Client: The target is bacterial large ribosomal subunit protein uL22.

Target sequence: MEAKAVAKHVRISARKARLVANEVRGYGYQEAMDILKFTNKKASDMIIDLLNSAVSNAIQVNENVNPQDLFISKIYVDDGPIMKRYRPRARGRASRIRKRLSHITLVLSDKAKETEGK

Starting nanobody, numbered sequentially along the chain: EVQLQASGGGFVQPGGSLRLSCAASGYTSDFLEMGWFRQAPGKEREFVSAIRIRLIPRTYYADSVKGRFTISRDNSKNTVYLQMNSLRAEDTATYYCAPRAIATSNFRAEWFDYWGQGTQVTVSS

Structure prediction before any mutation:
Amino acid sequence: MEAKAVAKHVRISARKARLVANEVRGYGYQEAMDILKFTNKKASDMIIDLLNSAVSNAIQVNENVNPQDLFISKIYVDDGPIMKRYRPRARGRASRIRKRLSHITLVLSDKAKETEGK
Amino acid sequence: EVQLQASGGGFVQPGGSLRLSCAASGYTSDFLEMGWFRQAPGKEREFVSAIRIRLIPRTYYADSVKGRFTISRDNSKNTVYLQMNSLRAEDTATYYCAPRAIATSNFRAEWFDYWGQGTQVTVSS
């Protein structure tokens, strides 16, 4: 079984988010939480929230899932859109600001292979 | 291609010791854990020990070997060792090493990706 969670429009660069995401790929839920709490970076908190959301989603799909069997089978970061915002200025002018956004996708699985033989 | 070379098996009397080695070659940068399993004739492959080979080191042991076996690694040689002390006849088996790209506390054999050829350990009077 798989359970997915996505965080869109996260205010962090994809490069910084990928550094943390790469640290936890392949780890079980408990092990990943330990790593993230120890890492103490902005992206770590974001991924902790995402991981908890994915666990909640897994339980909703199958209430009998054992959290000990869940591991991060996929985690990746995409560049999101550049958010263009306008700050009002005198005489009807506005200045444009750009915010770097990312999308983080996390997938939990309870098996080493997605297509386990029946 | 990933290749695993398990070695160090042999014939030993009860109470004796052996040190097994597992050298990995090929694409090994994704491996997070290395496990030792054993299989006696007519039995299913069973978990013996595992070591986390990245980040915070952790070691794991099956209850049947805890206190007698010690798993370790040599980062400079990309090699994992299993020191087996106080060997018993029940430890007779083919010992396999297997890496995996996940790190969990679930050590069923289906959770390991690659299997090398085993090394025979025989404990007899």
């Amino acid at each position: 079984m798989e359970a997915k969670a996505v965080a869109k429009h996260v205010r962090i660069s994809a490069r910084k988010a990928r550094l943390v995401a790469n640290e936890v790929r392949g780890y079980g839920y408990q092990e990943a939480m330990d790593i993230l709490k120890f890492t103490n970076k902005k992206a770590s908190d974001m991924i902790i929230d995402l991981l908890n959301s994915a666990v909640s989603n897994a339980i909703q799909v199958n209430e009998n899932v054992n959290p000990q069997d869940l591991f991060i089978s996929k985690i990746y970061v995409d560049d999101g859109p550049i958010m263009k915002r306008y700050r009002p200025r005198a005489r009807g002018r506005a200045s444009r600001i750009r915010k770097r956004l990312s999308h983080i996708t996390l997938v939990l699985s309870d098996k080493a292979k997605e297509t386990e033989g029946k | 291609e990933v290749q695993l070379q398990a070695s160090g098996g042999g014939f030993v009397q009860p109470g004796g010791s052996l040190r097994l080695s597992c050298a990995a070659s090929g694409y090994t940068s994704d491996f997070l854990e290395m496990g030792w399993f054993r299989q006696a004739p007519g039995k299913e492959r069973e978990f013996v020990s595992a070591i986390r080979i990245r980040l915070i080191p952790r070691t794991y042991y099956a209850d049947s070997v805890k206190g007698r076996f010690t798993i370790s690694r040599d980062n400079s040689k990309n090699t994992v060792y299993l020191q087996m002390n106080s060997l018993r006849a029940e430890d007779t088996a083919t010992y396999y090493c297997a890496p995996r790209a996940i790190a969990t506390s679930n050590f069923r054999a289906e959770w390991f990706d690659y299997w090398g050829q085993g090394t025979q350990v025989t404990v007899s009077s």

Consultant: All the structures here are computer models, and each effect on binding is predicted from them rather than measured.

Client: What does L32E do in the binder's CDR1?

Consultant: Computed binding goes down. A hydrophobic leucine becomes a negatively charged glutamate, but neither this mutant nor the starting design has a reliable placement on the target, so there are no contacts to explain the drop.

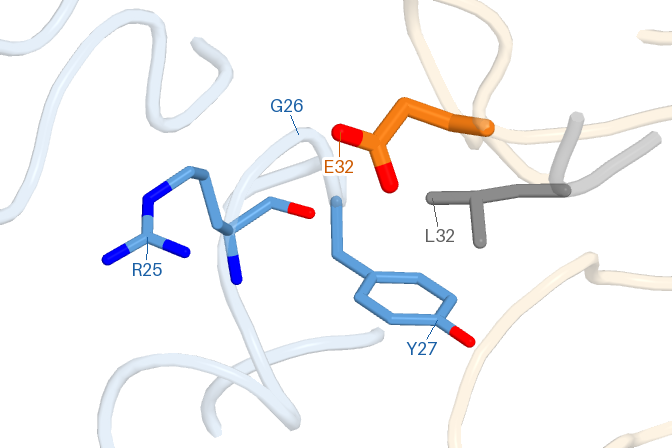
Binder mutation L32E, with the old side chain gray, the new one orange, and target residues R25, G26 and Y27 blue. The close-ups each come from a single predicted structure, whose polar contacts are dashed; the text goes by what most predictions agree on, which may be fewer bonds.

Client: And a smaller, uncharged residue there, L32S?

Consultant: It is predicted to diminish binding relative to the start. Serine replaces leucine's nonpolar bulk with a small hydroxyl-bearing side chain, and where the binder sits remains uncertain.

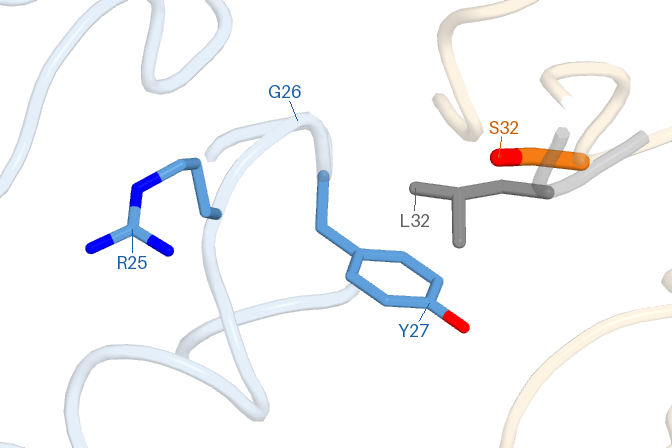
Binder mutation L32S with target residues R25, G26 and Y27.

Client: What about R52Y and R58D in CDR2, together with N106I in CDR3?

Consultant: That combination is predicted to destabilize the complex compared with the start. It removes two positive charges, adds a negative one and makes CDR3 more hydrophobic. With no dependable pose, I can't say which change matters.

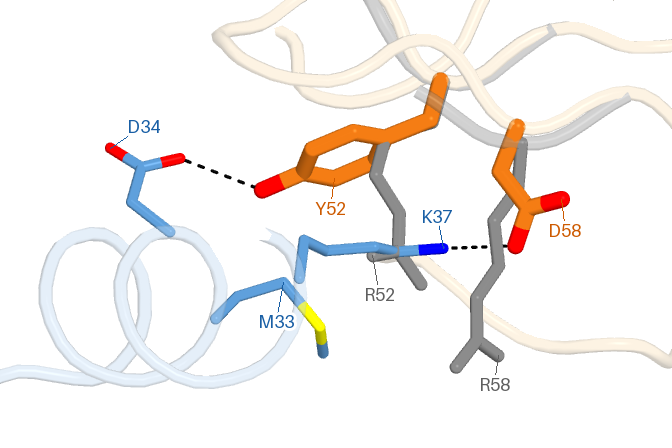
Binder mutations R52Y and R58D, with the old binder overlaid on the new pose beside target residues M33, D34 and K37.

Client: How does L32D fare?

Consultant: Computed binding falls, again without a trustworthy pose. Three polar replacements now trail leucine, which suggests a preference for its hydrophobic side chain. The starting sequence remains the best design so far.

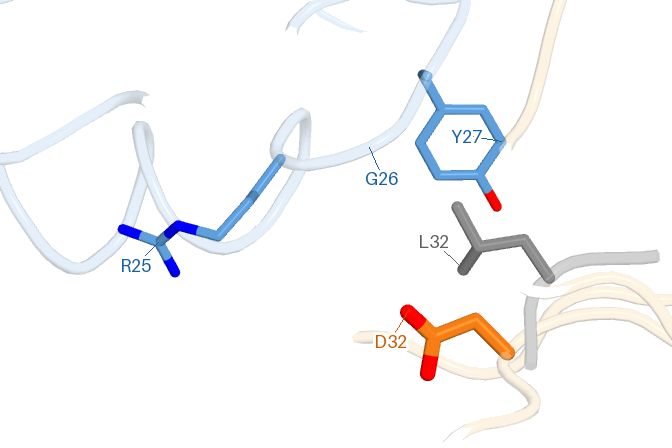
Binder mutation L32D with target residues R25, G26 and Y27.

Client: What happens with R52M and I56W in CDR2?

Consultant: Computed binding goes up sharply, and the binder now has a credible pose. Its M52 rests against target Y27 and E31, while its W56 lies on D34, I35 and F38 in a target helix. Plausibly the broad tryptophan ring covers that partly hydrophobic surface and the flexible methionine fits against the tyrosine, though their contributions can't be separated. Both carry forward in the best design so far.

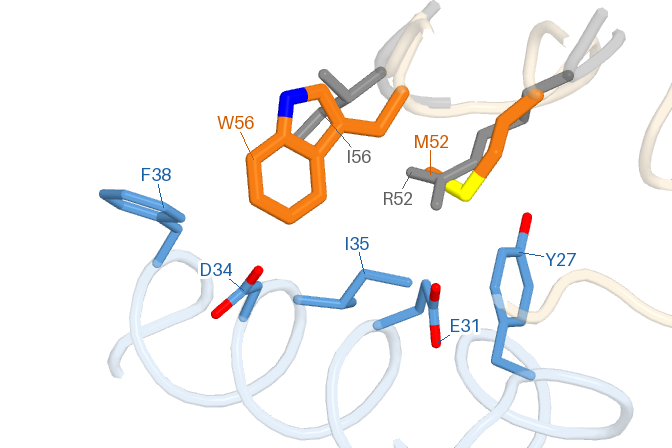
Binder mutations R52M and I56W with target residues Y27, E31, D34, I35 and F38.

Client: On that background, what about R58K in CDR2 with A101R and S105G in CDR3?

Consultant: Together they are predicted to stabilize the complex, and all three are kept. The contacts don't show why. Binder K58 makes the salt bridge to target D34 that arginine makes, and binder G105 retains serine's backbone hydrogen bond to target E31. At binder position 101, alanine grazes target G26, whereas arginine finds no lasting partner.

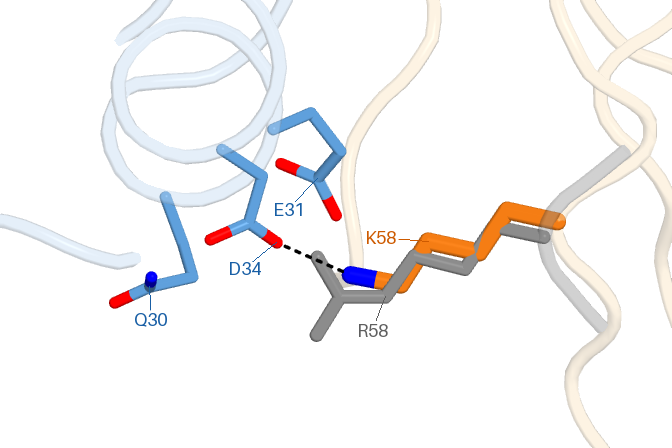
Binder mutation R58K with target residues Q30, E31 and D34.

Client: What do R54K in CDR2 and I102T in CDR3 do?

Consultant: They are predicted to diminish binding against the best design so far. Either residue at binder position 54 only brushes target Y27, and either at binder position 102 sits against target F71. Threonine is smaller and more polar than isoleucine, so it may suit that aromatic ring less well, but the lysine could also contribute.

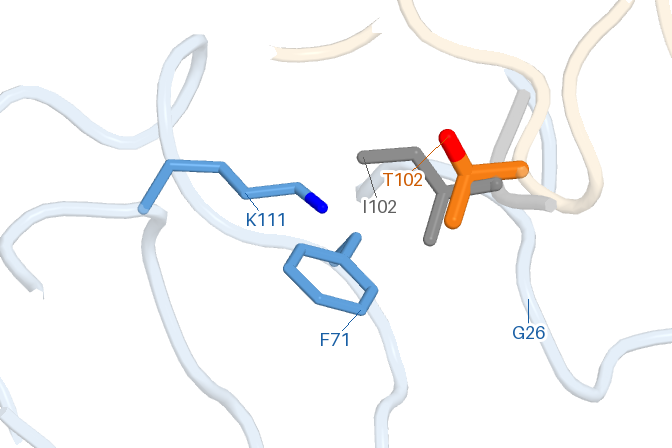
Binder mutation I102T with target residues G26, F71 and K111.

Client: And G105P with D113S, both in CDR3?

Consultant: Computed binding drops. Binder position 105 loses its backbone hydrogen bond to target E31, leaving only faint contact with target E31 and Q68. Proline restricts the backbone and has no amide hydrogen, which could account for that. Binder D113 also forms a salt bridge with target K111, while serine has no steady contact. Either loss might matter.

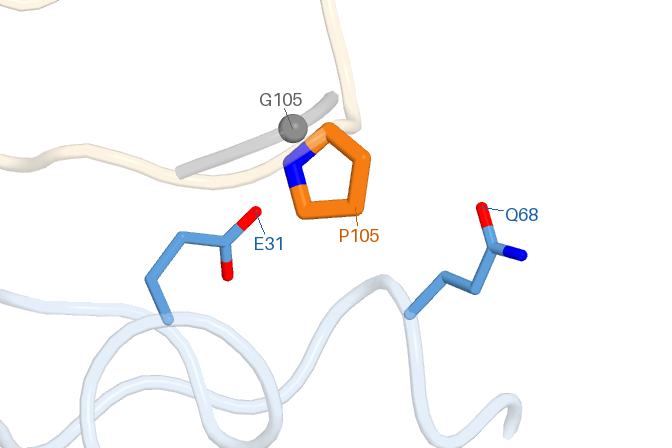
Binder mutation G105P with target residues E31 and Q68.

Client: How about one mutation in each CDR: L32N, W56F and I102M?

Consultant: This mutant is predicted to destabilize the complex greatly, and it can no longer be placed reliably. In the best design so far, binder L32 lies against target G26 and Y27, binder W56 covers target D34, I35 and F38, and binder I102 meets target F71. Altering polarity, ring size and shape at three packing sites may be too much at once, but no single cause stands out.

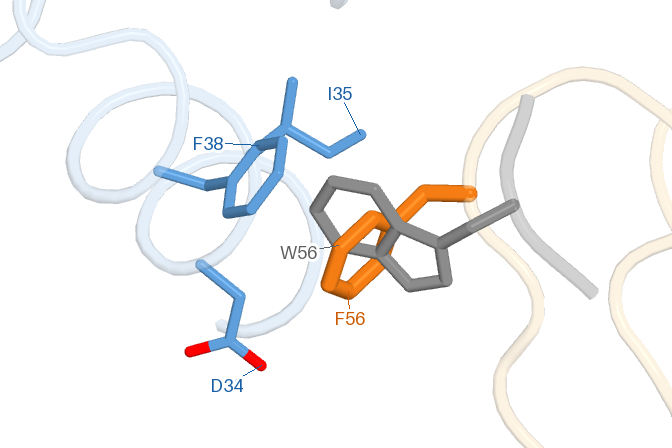
Binder mutation W56F with target residues D34, I35 and F38.

Client: What does W111L in CDR3 do alone?

Consultant: It lowers computed binding. The binder's tryptophan spans target F71, D110 and K111, whereas leucine just skims target A112 and K113. Binder I102 picks up contact with target A112, evidently without making up the difference. I infer that this patch needs the reach of a large ring, beyond simple hydrophobicity.

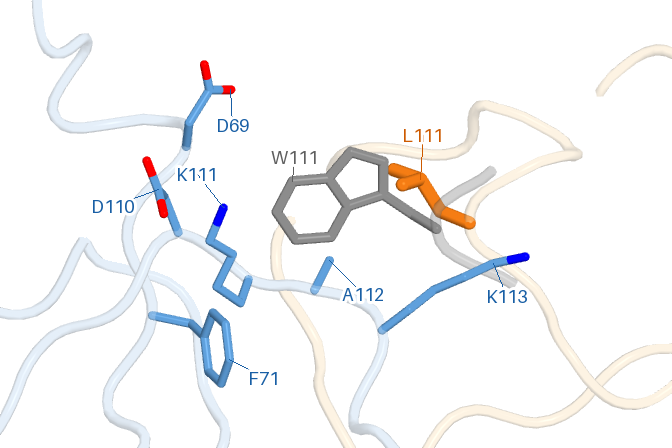
Binder mutation W111L with target residues D69, F71, D110, K111, A112 and K113.

Client: What about L32M, W56F and A103L together?

Consultant: Computed binding goes down steeply, and no convincing pose remains. Before the change, A103 in the binder's CDR3 forms backbone-to-backbone hydrogen bonds with target G26 and G28 and nestles against target Y27. So close an approach may leave no room for leucine. However, the packing residues at binder positions 32 and 56 change too. Both mutants containing W56F lose their pose, but neither isolates it.

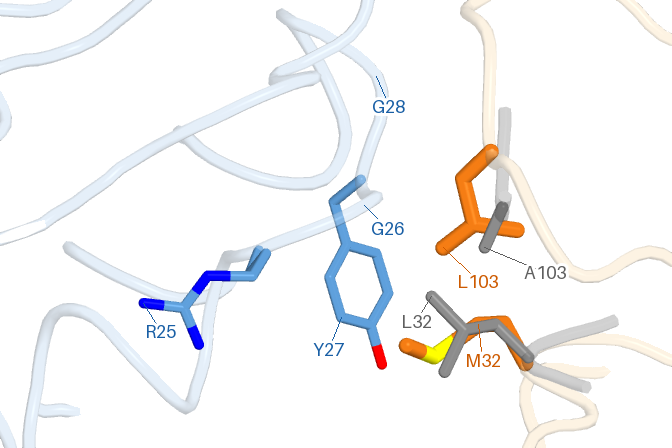
Binder mutations A103L and L32M with target residues R25, G26, Y27 and G28.

Client: And an aromatic residue in CDR1, L32Y?

Consultant: It is predicted to diminish binding severely. Leucine fits against G26 and Y27 in a target loop, while the tyrosine mutant has no well-defined placement. Its longer, rigid side chain may crowd that loop. Taken with the earlier polar replacements, this suggests the site prefers a nonpolar residue of moderate size.

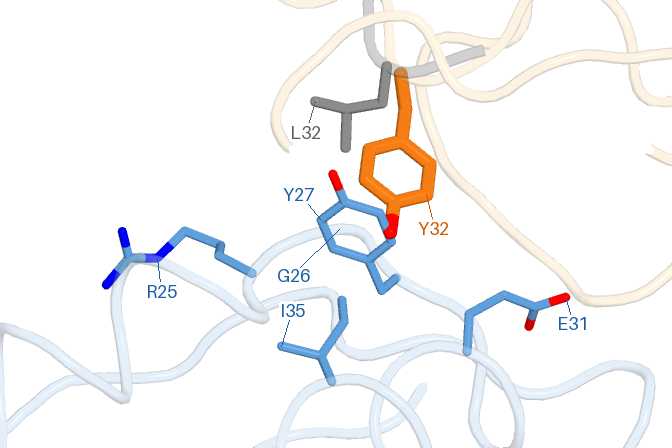
Binder mutation L32Y, overlaid on the earlier design's pose, with target residues R25, G26, Y27, E31 and I35.

Client: What is the effect of T104Y in CDR3?

Consultant: A large fall in computed binding. The binder's threonine contacts target G28 and F71, and tyrosine keeps those while also reaching target D69 and L70. The contacts alone don't explain the result. The ring might strain the neighboring binder backbone, and touching more of the target need not mean fitting it better.

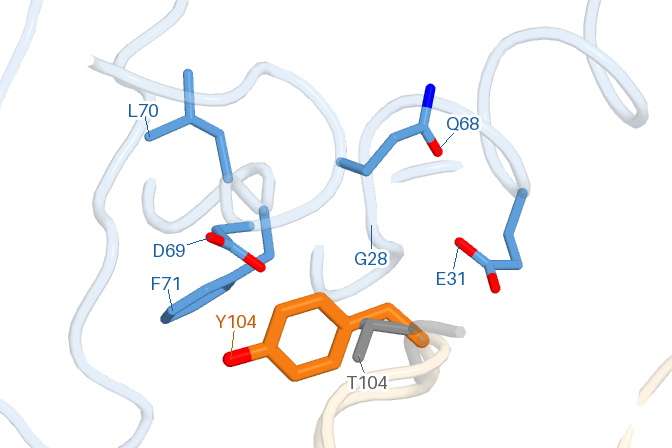
Binder mutation T104Y with target residues G28, E31, Q68, D69, L70 and F71.

Client: How does G105R compare with the best design so far?

Consultant: It is predicted to destabilize the complex. The binder's arginine leans on target Q30 and forms a salt bridge with target E31, but glycine's backbone hydrogen bond to that glutamate is gone. A flexible charge pair apparently doesn't compensate for the close backbone approach that glycine and serine both allow.

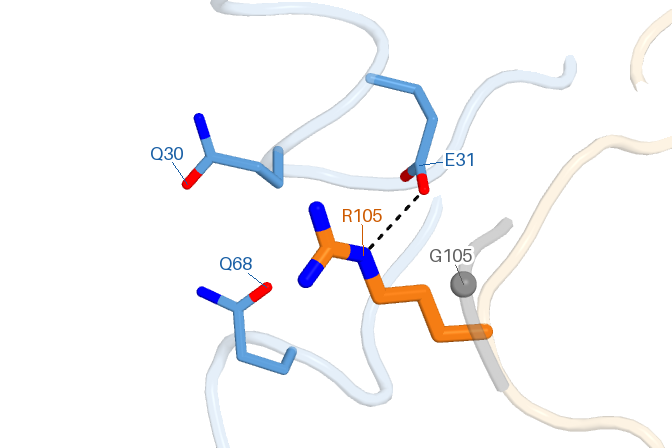
Binder mutation G105R with target residues Q30, E31 and Q68.

Client: What about R54L combined with G105N?

Consultant: Computed binding declines by a wide margin. Where binder R54 only grazes target Y27, leucine settles against target Y27 and I35, and binder I53 gains a backbone hydrogen bond to that tyrosine. Meanwhile binder N105 loses the backbone bond to target E31 and makes only glancing contact with target E31 and Q68. That loss echoes the proline and arginine mutants, making it a plausible cause, though R54L can't be cleared.

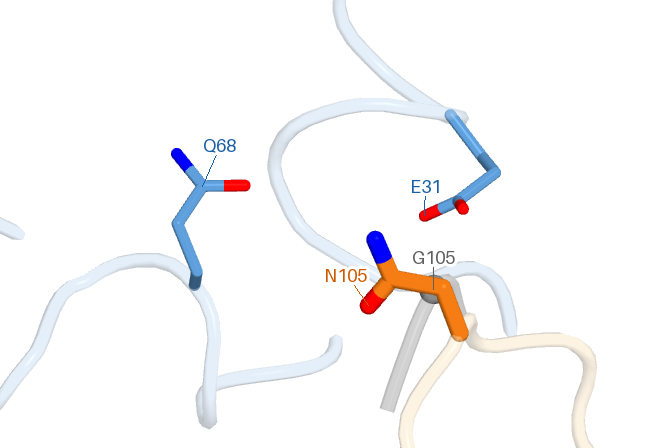
Binder mutation G105N with target residues E31 and Q68.

Client: And L55P in CDR2?

Consultant: It is predicted to boost binding, and it carries forward. The binder's leucine hardly reaches target E23, whereas proline tucks against target Y27 and I35. Neighboring binder R54 also gains a backbone hydrogen bond to target Y27. Proline's ring may hold CDR2 in a shape that suits this surface.

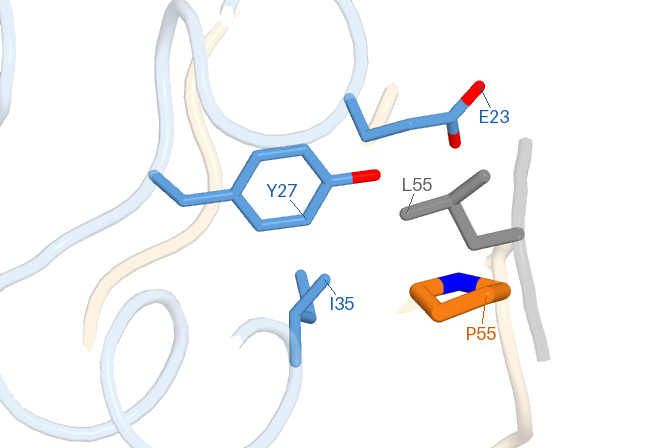
Binder mutation L55P with target residues E23, Y27 and I35.

Client: Which design is best overall?

Consultant: The one carrying R52M, L55P, I56W, R58K, A101R and S105G. Its computed binding is far above that of the start, although confidence in the modelled interface is only moderate.

Final sequence: EVQLQASGGGFVQPGGSLRLSCAASGYTSDFLEMGWFRQAPGKEREFVSAIMIRPWPKTYYADSVKGRFTISRDNSKNTVYLQMNSLRAEDTATYYCAPRRIATGNFRAEWFDYWGQGTQVTVSS

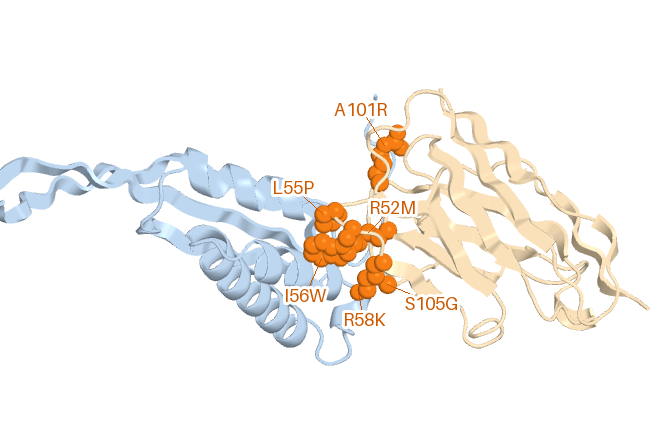
The whole final complex, with the target pale blue, the binder pale orange, and side chains that differ from the start as orange spheres.

Client: So what does this target want from a binder?

Consultant: The predictions favor a close backbone fit along the target's G26 to G28 loop and nearby E31. On the binder, that means compact residues at A103, T104 and G105, with a medium-sized hydrophobic L32 alongside.

They also favor nonpolar cover on either side. Binder M52, P55 and W56 supply a flexible chain, a rigid turn and a broad ring over target Y27, I35 and F38. Binder I102 and W111 bring a branched hydrophobic chain and another large ring to target F71.

Polar contacts complete the modelled interface. Positively charged binder K58 pairs with target E31 and D34, binder framework residue Y60 hydrogen-bonds to target E31, and binder N106 does so to target D69, though none of these is examined alone.

The predictions argue against polar residues or tyrosine at binder position 32, tyrosine at 104, shrinking the binder's W111 to leucine, and replacements at 105 that give up the backbone hydrogen bond. Shrinking binder W56, enlarging its A103, or replacing its I102 or D113 also looks risky, but that evidence comes only from combined mutations.